# A nanobody against a phage head-tail connector protein, mutation by mutation

The target was a phage gp6-like head-tail connector protein from Bacilli: MAEFITASELADELHIDQTPEELATLGALIKDASAIVRGSISPDLTEADALVKAPEQFNRLVGSVATSLYYDRALTNGFSHGQMIILQQITGIVKGGA

The starting binder was a nanobody (VHH): QVQLVESGGGLVQAGGSLRLSCAASGYTDSIYAMGWFRQAPGKEREGVAAMFLRVGPALYADSVKGRFTISRDKGKNTVYLQMDSLKPEDTATYYCAAMDLRRGPGEYDHWGQGTQVTVSS

Folding the sequences together gives this model.
Amino acid sequence: MAEFITASELADELHIDQTPEELATLGALIKDASAIVRGSISPDLTEADALVKAPEQFNRLVGSVATSLYYDRALTNGFSHGQMIILQQITGIVKGGA
Amino acid sequence: QVQLVESGGGLVQAGGSLRLSCAASGYTDSIYAMGWFRQAPGKEREGVAAMFLRVGPALYADSVKGRFTISRDKGKNTVYLQMDSLKPEDTATYYCAAMDLRRGPGEYDHWGQGTQVTVSS
Repeated sequence: MAEFITASELADELHIDQTPEELATLGALIKDASAIVRGSISPDLTEADALVKAPEQFNRLVGSVATSLYYDRALTNGFSHGQMIILQQITGIVKGGA
Repeated sequence: QVQLVESGGGLVQAGGSLRLSCAASGYTDSIYAMGWFRQAPGKEREGVAAMFLRVGPALYADSVKGRFTISRDKGKNTVYLQMDSLKPEDTATYYCAAMDLRRGPGEYDHWGQGTQVTVSS
């Protein structure tokens, strides 16, 4: 069963103190990142479907985008090249065998 | 061949409001995000607000959160920035920008020429 990235896991990765306020912020950013990623692929793609079809790639990209949002709330720099590569990989898997 | 044209800038007193518009034209089918940026003289350009046009949240810089609202006209490829409770520090040239899936990595690929916003004290 694929597990979705948690605020605590992301805070550990980023060396952020796990106060209630920081965990709440990271949780909201993870939700925002999930919506951004799924919407960039298809308006109908659910989080559950993404986790079933491309669990590793989806978790990695959501974590990366949430990190970008944490340090750049307006996403001033857009997506990195690496984020776009993973997005394309997920798109291929989700629309798979198309 | 995407063109972005901003309008709605001007001079306003502190505490006032302005609404900026950005009209997108040309081959816009692959535009998936639009945003507003600003640059004051002698400063680096900074992101102000962005939205994802298919599905996704509106995003705001901390300095404008709660005061500015990004929105769109679904049928006209127009994005707006409603700016309320304006402060002299909001004085800048405001630019509209768009992310285009056909132009490579997820950077803002298309930029408007800018519209001046001046907030007097």

The site on the target had a helical part, including Asp32, Ala35, Ile36, Gly39, Ser40, Leu69 and Met84, and a loop running from Arg73 to Ser80. The nanobody's CDR2 gathered Phe52, Pro57 and Leu59 around target Ile36, while Gly106 in CDR3 made a main-chain hydrogen bond with target Phe79. Framework residues Phe37 and Gly47 met target Thr76.

Residues are numbered sequentially along each chain, without an antibody numbering scheme. Binding was never measured, and all the structures and outcomes here are computed predictions.

## Step 1: G106F

Replacing binder Gly106 with phenylalanine left computed binding about the same. The backbone hydrogen bond to target Phe79 survived, and the ring settled against target Phe79, Gln83, Met84 and Leu87. There was evidently room for it, but the added contact brought no clear gain, and the starting design remained the parent sequence.

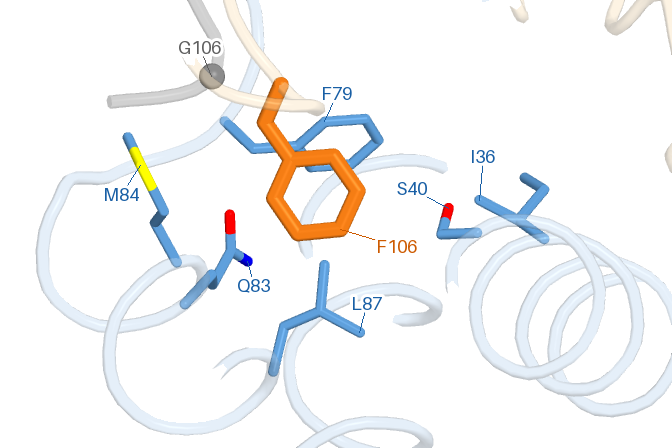
G106F near target Phe79, Gln83, Met84 and Leu87, with the old side chain in gray, the new one in orange and target residues in blue. Each close-up shows one of several predicted models, with close polar atoms joined by dashes; the discussion ignores those that don't recur across predictions.

## Step 2: Y32W and P57W

The double mutant Y32W, P57W was predicted to bind worse. Binder Tyr32, in CDR1, had only grazed the target, whereas Pro57 had rested on target Asp32 and Ile36. With both tryptophans present, the nanobody could not be placed reliably. Excess bulk is a plausible cause, at either position.

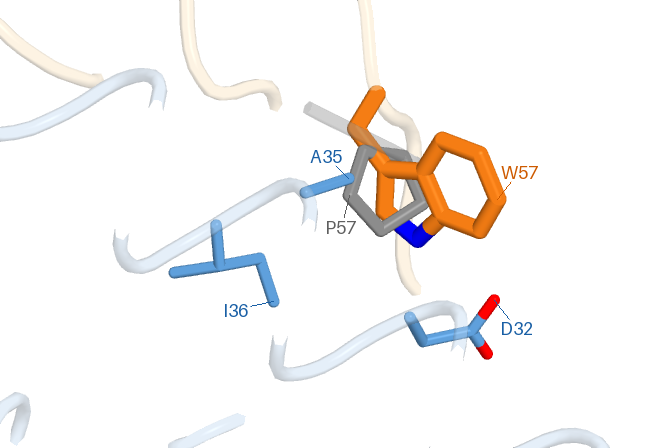
P57W beside target Asp32, Ala35 and Ile36.

## Step 3: Y32I

With Y32I alone, computed binding went up sharply, and this became the parent sequence. The tyrosine had brushed target Ser40, Phe79 and Met84, and the isoleucine still lightly touched the first two. Meanwhile, binder Met99 gained contact with target Phe79. A smaller hydrophobic residue may have let its neighbors settle, although such modest contact changes hardly explain so large an effect.

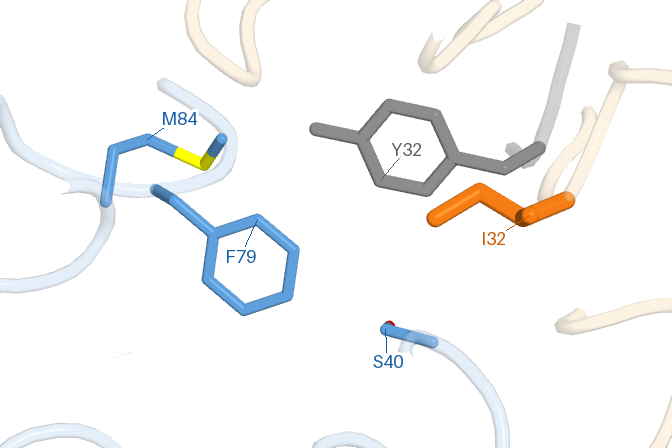
Y32I with target Ser40, Phe79 and Met84.

## Step 4: F52L and G106R

The calculation strongly disfavored F52L combined with G106R. Binder Phe52 had lain against target Ile36 and Leu75, bridging helix and loop, and Gly106 had bonded to the backbone of target Phe79. The variant gave no trustworthy complex. Loss of the ring, a charge introduced near hydrophobic residues, or both could have been responsible.

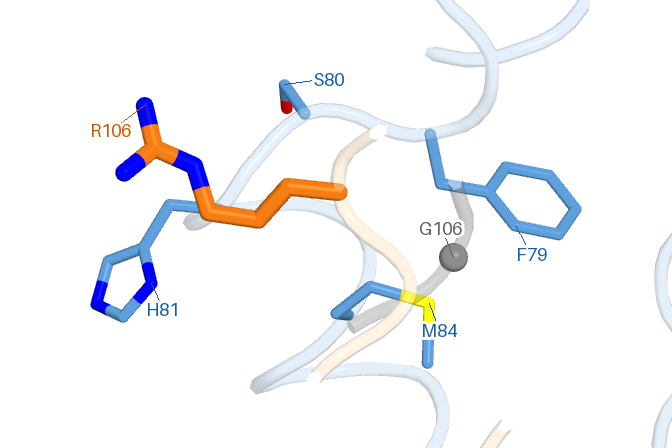
G106R near target Phe79, Ser80, His81 and Met84.

## Step 5: F52M

On its own, F52M ranked far lower than the parent sequence. Methionine is hydrophobic too, yet no dependable binding mode emerged. This suggests that target Ile36 and Leu75 suited the flat, rigid ring of binder Phe52 much better than a flexible chain.

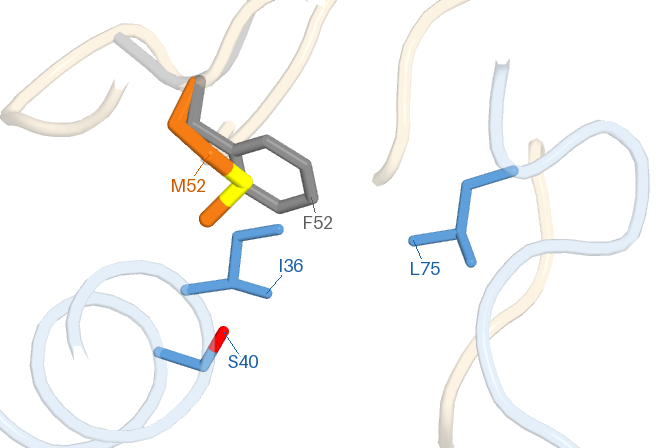
F52M laid onto the parent's pose, with target Ile36, Ser40 and Leu75.

## Step 6: R54S, L59Y and Y108L

Together, R54S, L59Y and Y108L sent computed binding far down, and the nanobody's position became uncertain. Binder Arg54 and Tyr108 had made only glancing contacts, but Leu59 had nestled against target Leu69, Ala74 and Leu75. A larger, more polar tyrosine may have fitted that patch poorly, though its effect was not isolated.

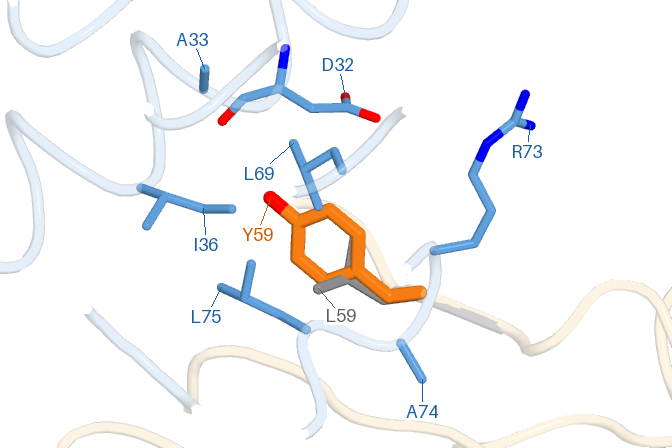
L59Y superimposed on the parent's pose, among target Ile36, Leu69, Ala74 and Leu75.

## Step 7: V55F and G106I

A variant carrying V55F and G106I was predicted to bind more weakly. Binder Val55 had leaned on target Pro43, and phenylalanine also reached Ala35, Arg38 and Gly39. Binder Ile106 kept the backbone bond and added packing against target Phe79 and Met84. Elsewhere, binder Arg54 gained a hydrogen bond to target Gly39, while Met99 lost its contact with target Phe79. The contacts do not clearly explain the decline, a reminder that touching more of the target need not help.

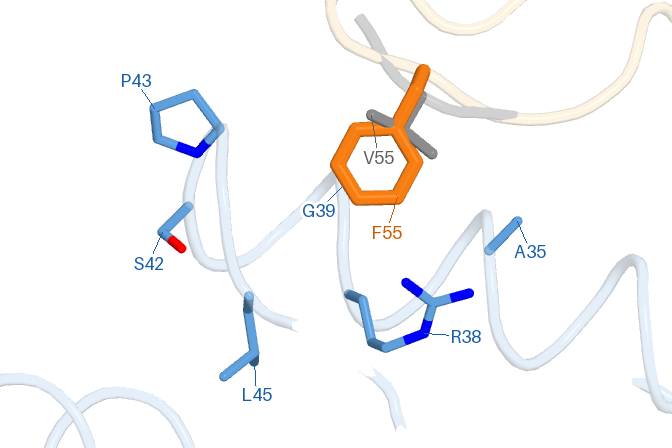
V55F alongside target Ala35, Arg38, Gly39 and Pro43.

## Step 8: R102S and E107K

With R102S and E107K in CDR3, the nanobody was predicted to bind better, and both mutations were carried forward. Binder position 102 had no persistent target contact before or after. Glu107 had merely skimmed target Asn77, whereas Lys107 hydrogen-bonded to the backbone of target Asn77 and Phe79. Binder Arg54 also bonded to the backbone of target Gly39. Lysine can donate hydrogen bonds to carbonyl oxygens, which glutamate cannot, so it may have suited the loop better. Neither mutation was tested alone, however.

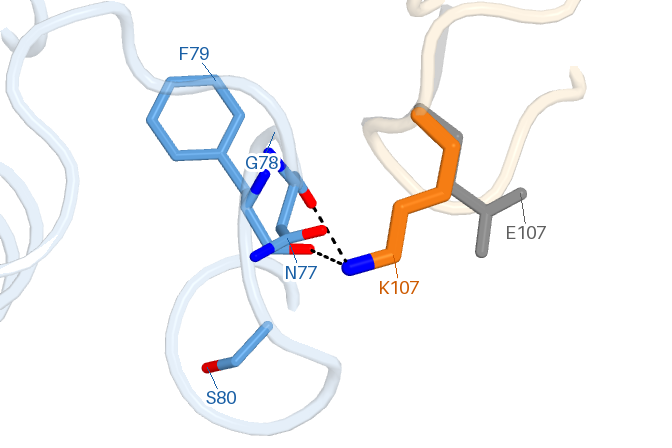
E107K beside the target loop from Asn77 to Ser80.

## Step 9: F52L

Tried by itself, F52L made computed binding fall steeply. The binder's ring had spanned target Ile36 and Leu75, and with leucine there was no reliable docking. This mutation could therefore have sufficed for the result of step 4. Taken with methionine, it implies that size and shape mattered here as well as hydrophobicity.

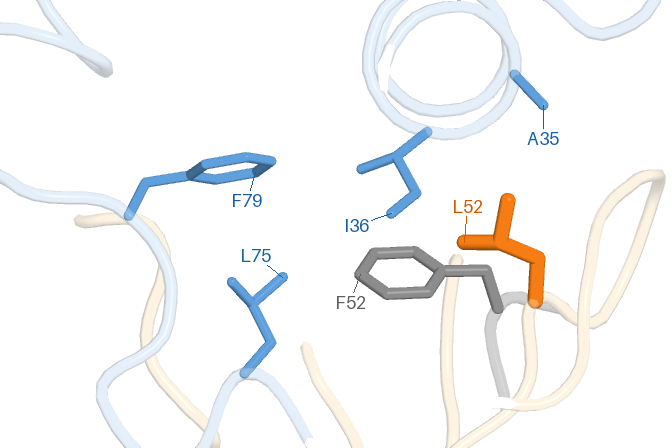
F52L with target Ala35, Ile36, Leu75 and Phe79.

## Step 10: G56L

G56L was heavily disfavored by the calculation. Binder Gly56 had just reached target Ala35, and leucine found no lasting contact. Its neighbors suffered too: Val55 lost target Pro43, and Pro57 lost target Ile36. Glycine permits backbone angles that other residues resist, so it may have been maintaining the shape of CDR2.

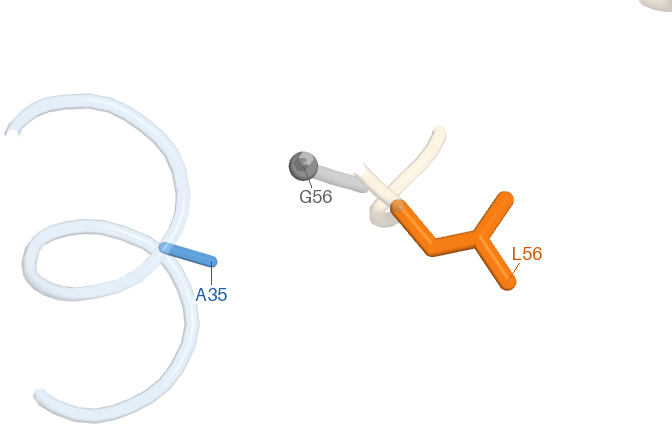
G56L near target Ala35.

## Step 11: F52D, G106N and K107L

The combination of F52D, G106N and K107L ranked far lower and yielded no credible complex. It put a carboxylate where the binder's ring had met target Ile36 and Leu75, and altered both CDR3 residues that had bonded to the target loop's backbone. The earlier results at position 52 make aspartate a likely culprit, without clearing the other two.

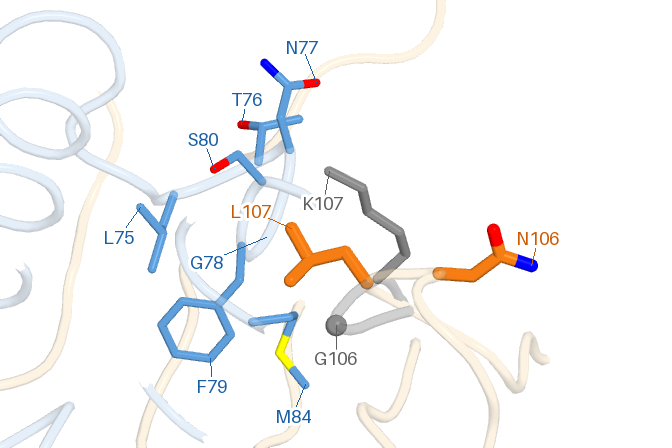
K107L and G106N laid onto the parent's pose, near target Asn77, Gly78, Phe79 and Met84.

## Step 12: V55S and L59D

Computed binding dropped greatly with V55S and L59D, and the binding mode was left unresolved. Binder Val55 had contacted target Pro43, and Leu59 had covered target Leu69, Ala74 and Leu75. Both replacements were polar, and burying aspartate against that nonpolar patch would probably be especially costly.

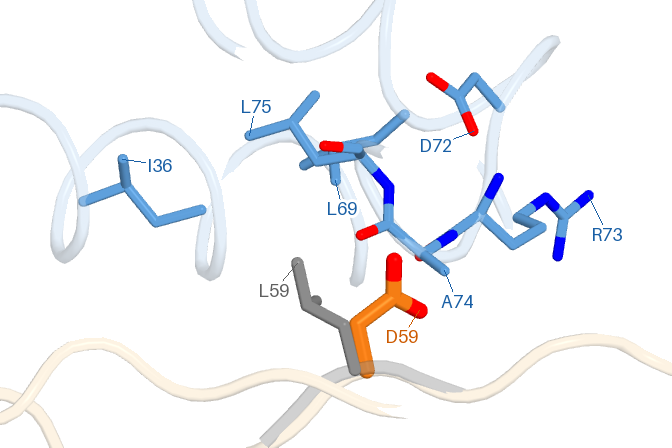
L59D overlaid on the parent's pose, with target Ile36, Leu69, Ala74 and Leu75.

## Step 13: V55L, P57K and Y108E

The triple mutant V55L, P57K, Y108E was predicted to bind much more weakly. Binder Val55 had sat against target Pro43, Pro57 against Asp32 and Ile36, and Tyr108 at the fringe of Leu75 and Thr76. A lysine near target Asp32 might seem to offer a salt bridge, but no convincing complex formed, leaving no contacts from which to assign blame.

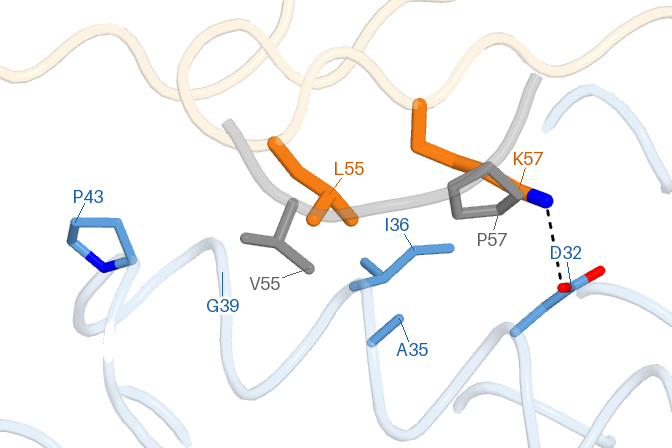
V55L and P57K near target Asp32, Ile36 and Pro43.

## Step 14: P57L, M99I and P105Y

The calculation favored P57L, M99I and P105Y together, and all three entered the parent sequence. Binder Leu57 kept proline's contacts with target Asp32 and Ile36, and Tyr105, like the proline before it, only brushed target Phe79 and Met84. Ile99 gave up methionine's packing against target Phe79 and just grazed Gly78.

Elsewhere, binder Ile32 closed onto target Phe79 and Tyr108 onto target Thr76, while Val55 left target Pro43. The gain may reflect a small reseating of the interface, and no single mutation can take the credit.

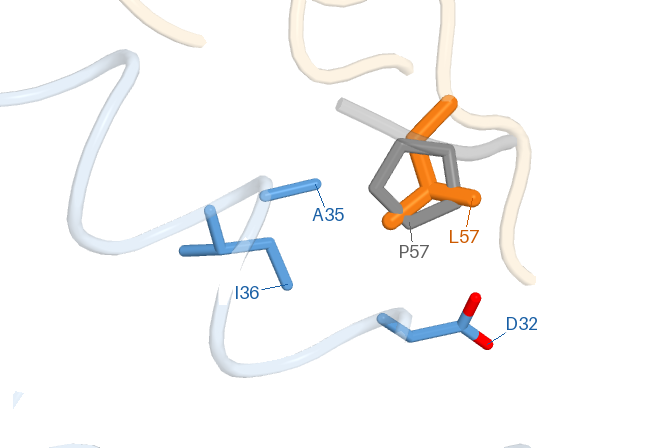
P57L with target Asp32, Ala35 and Ile36.

## Step 15: A50G, K107G and Y108F

Introducing A50G, K107G and Y108F lowered computed binding greatly. Binder position 50 lost its faint contact with target Ala74. Gly107 made a main-chain bond to target Phe79 but lacked lysine's bond to Asn77, and the ring at 108 shifted from target Thr76 to Asn77 and Gly78. New contacts of binder Phe52 with target Phe79, and Leu59 with target Leu75, did not compensate. The two glycines may also have made the binder too flexible.

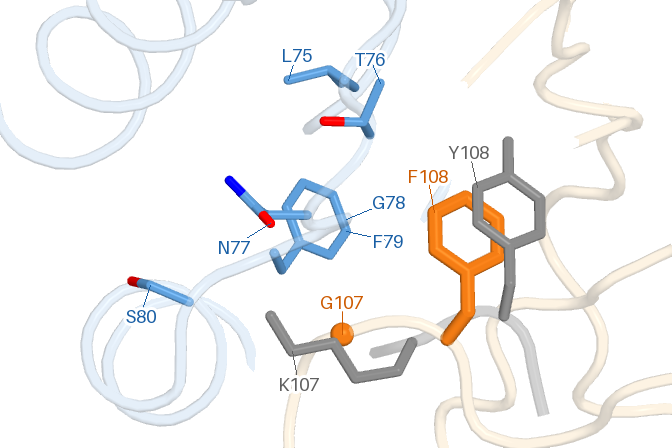
K107G and Y108F along the target loop from Leu75 to Ser80.

## Step 16: L57I, L59E and G106H

With L57I, L59E and G106H, the design was predicted to bind far worse. Binder Ile57 added target Ala35 to its contacts, and His106 kept the backbone bond while reaching target Phe79, Met84 and Leu87. Glu59, however, lost target Ala74 and lay close to the negatively charged target Asp32. Binder Ile32 also came away from target Ser40 and Phe79. Charge repulsion is a reasonable but unproven explanation.

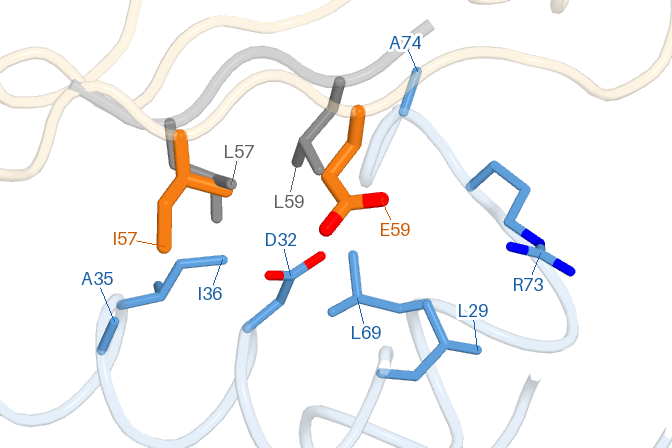
L59E and L57I among target Asp32, Ala35, Ile36 and Leu69.

## Step 17: L57D and Y108R

Pairing L57D with Y108R ranked far lower, with no well-defined placement on the target. Binder Leu57 had rested against target Asp32 and Ile36, so aspartate would have faced both a like charge and a hydrophobic side chain. Losing the Tyr108 ring from target Thr76 could also have contributed.

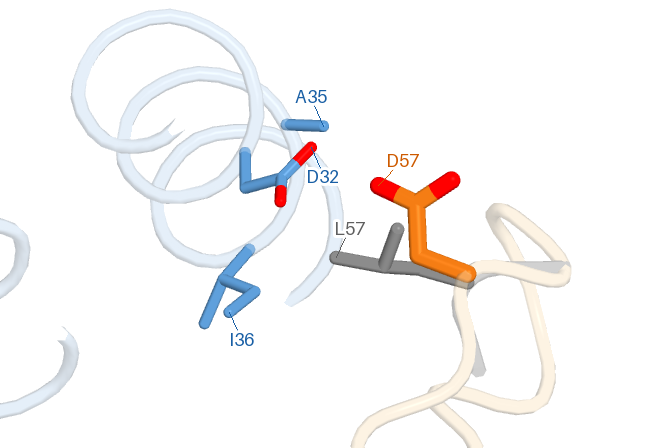
L57D laid onto the parent's pose, beside target Asp32, Ala35 and Ile36.

## Step 18: L59G

The single mutation L59G was strongly disfavored by the calculation. Binder Leu59 had pressed against target Leu69 and Ala74, whereas glycine only skimmed target Arg73 to Leu75. Binder Ala50 and Leu57 picked up target Leu75, and Phe52 reached target Phe79, but Ile32 lost target Ser40. These rearrangements apparently could not replace the hydrophobic packing of leucine.

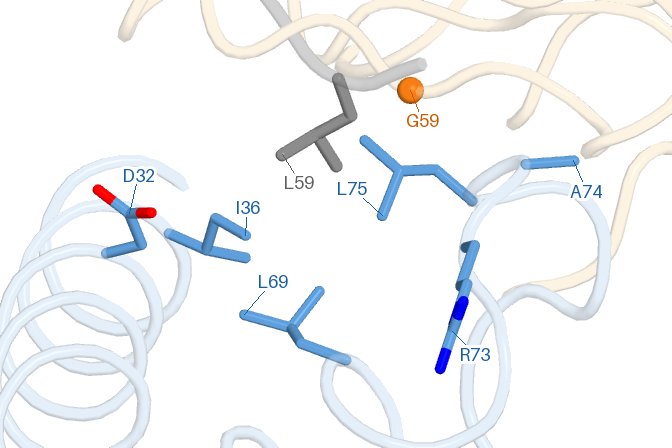
L59G with target Leu69, Arg73, Ala74 and Leu75.

## Step 19: K107H

K107H left computed binding essentially unchanged, and the parent sequence was kept. Binder His107 only brushed target Asn77, without lysine's hydrogen bonds to the loop backbone. Those bonds therefore seemed dispensable in this background. The gain in step 8 may instead have come from removing glutamate, from R102S, or from both.

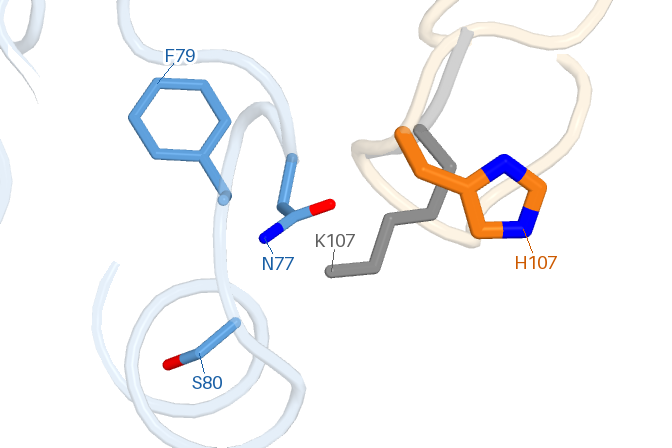
K107H near target Asn77, Phe79 and Ser80.

## The final design

The best design came from step 14 and carried Y32I, P57L, M99I, R102S, P105Y and E107K: QVQLVESGGGLVQAGGSLRLSCAASGYTDSIIAMGWFRQAPGKEREGVAAMFLRVGLALYADSVKGRFTISRDKGKNTVYLQMDSLKPEDTATYYCAAIDLSRGYGKYDHWGQGTQVTVSS

It was predicted to bind far more tightly than the starting nanobody, with a confidently modelled interface.

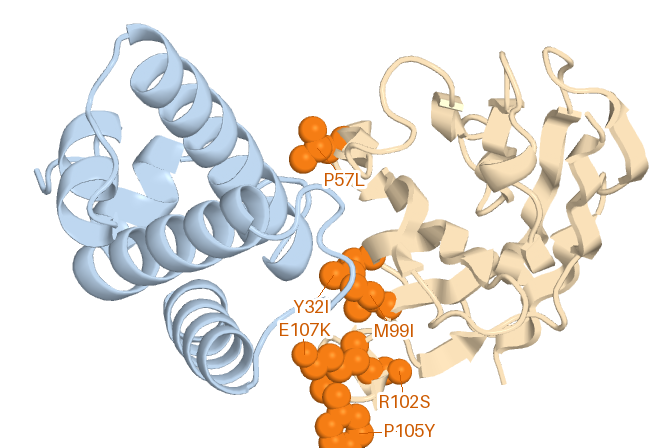
The final complex, with the target in pale blue, the binder in pale orange and the side chains that differ from the start as orange spheres.

## What this target wants from a binder

The predictions favored a closely fitted hydrophobic CDR2. Binder position 52 was best as phenylalanine, against target Ile36 and Leu75, and position 59 as leucine, against target Leu69 and Ala74. Glycine was preferred at 56, probably for loop shape. Proline or leucine at 57 suited the surface of target Asp32 and Ile36. In CDR1, isoleucine at 32, beside target Ser40 and Phe79, was the only gain traced to a single mutation.

Along the target loop, the favored design kept a main-chain bond from binder position 106 to target Phe79, with binder Phe37 and Tyr108 against target Thr76. Glycine sufficed at 106, and lysine and histidine served about equally at 107.

The predictions argued against exchanging the ring at 52 for leucine or methionine, removing the side chain at 59, or adding bulk at 56. Acidic residues at binder 57 or 59, near target Asp32, also appeared only in strongly disfavored variants, though always alongside other mutations. Preserving the fit of this hydrophobic core counted for more in the calculation than adding contacts around its edges.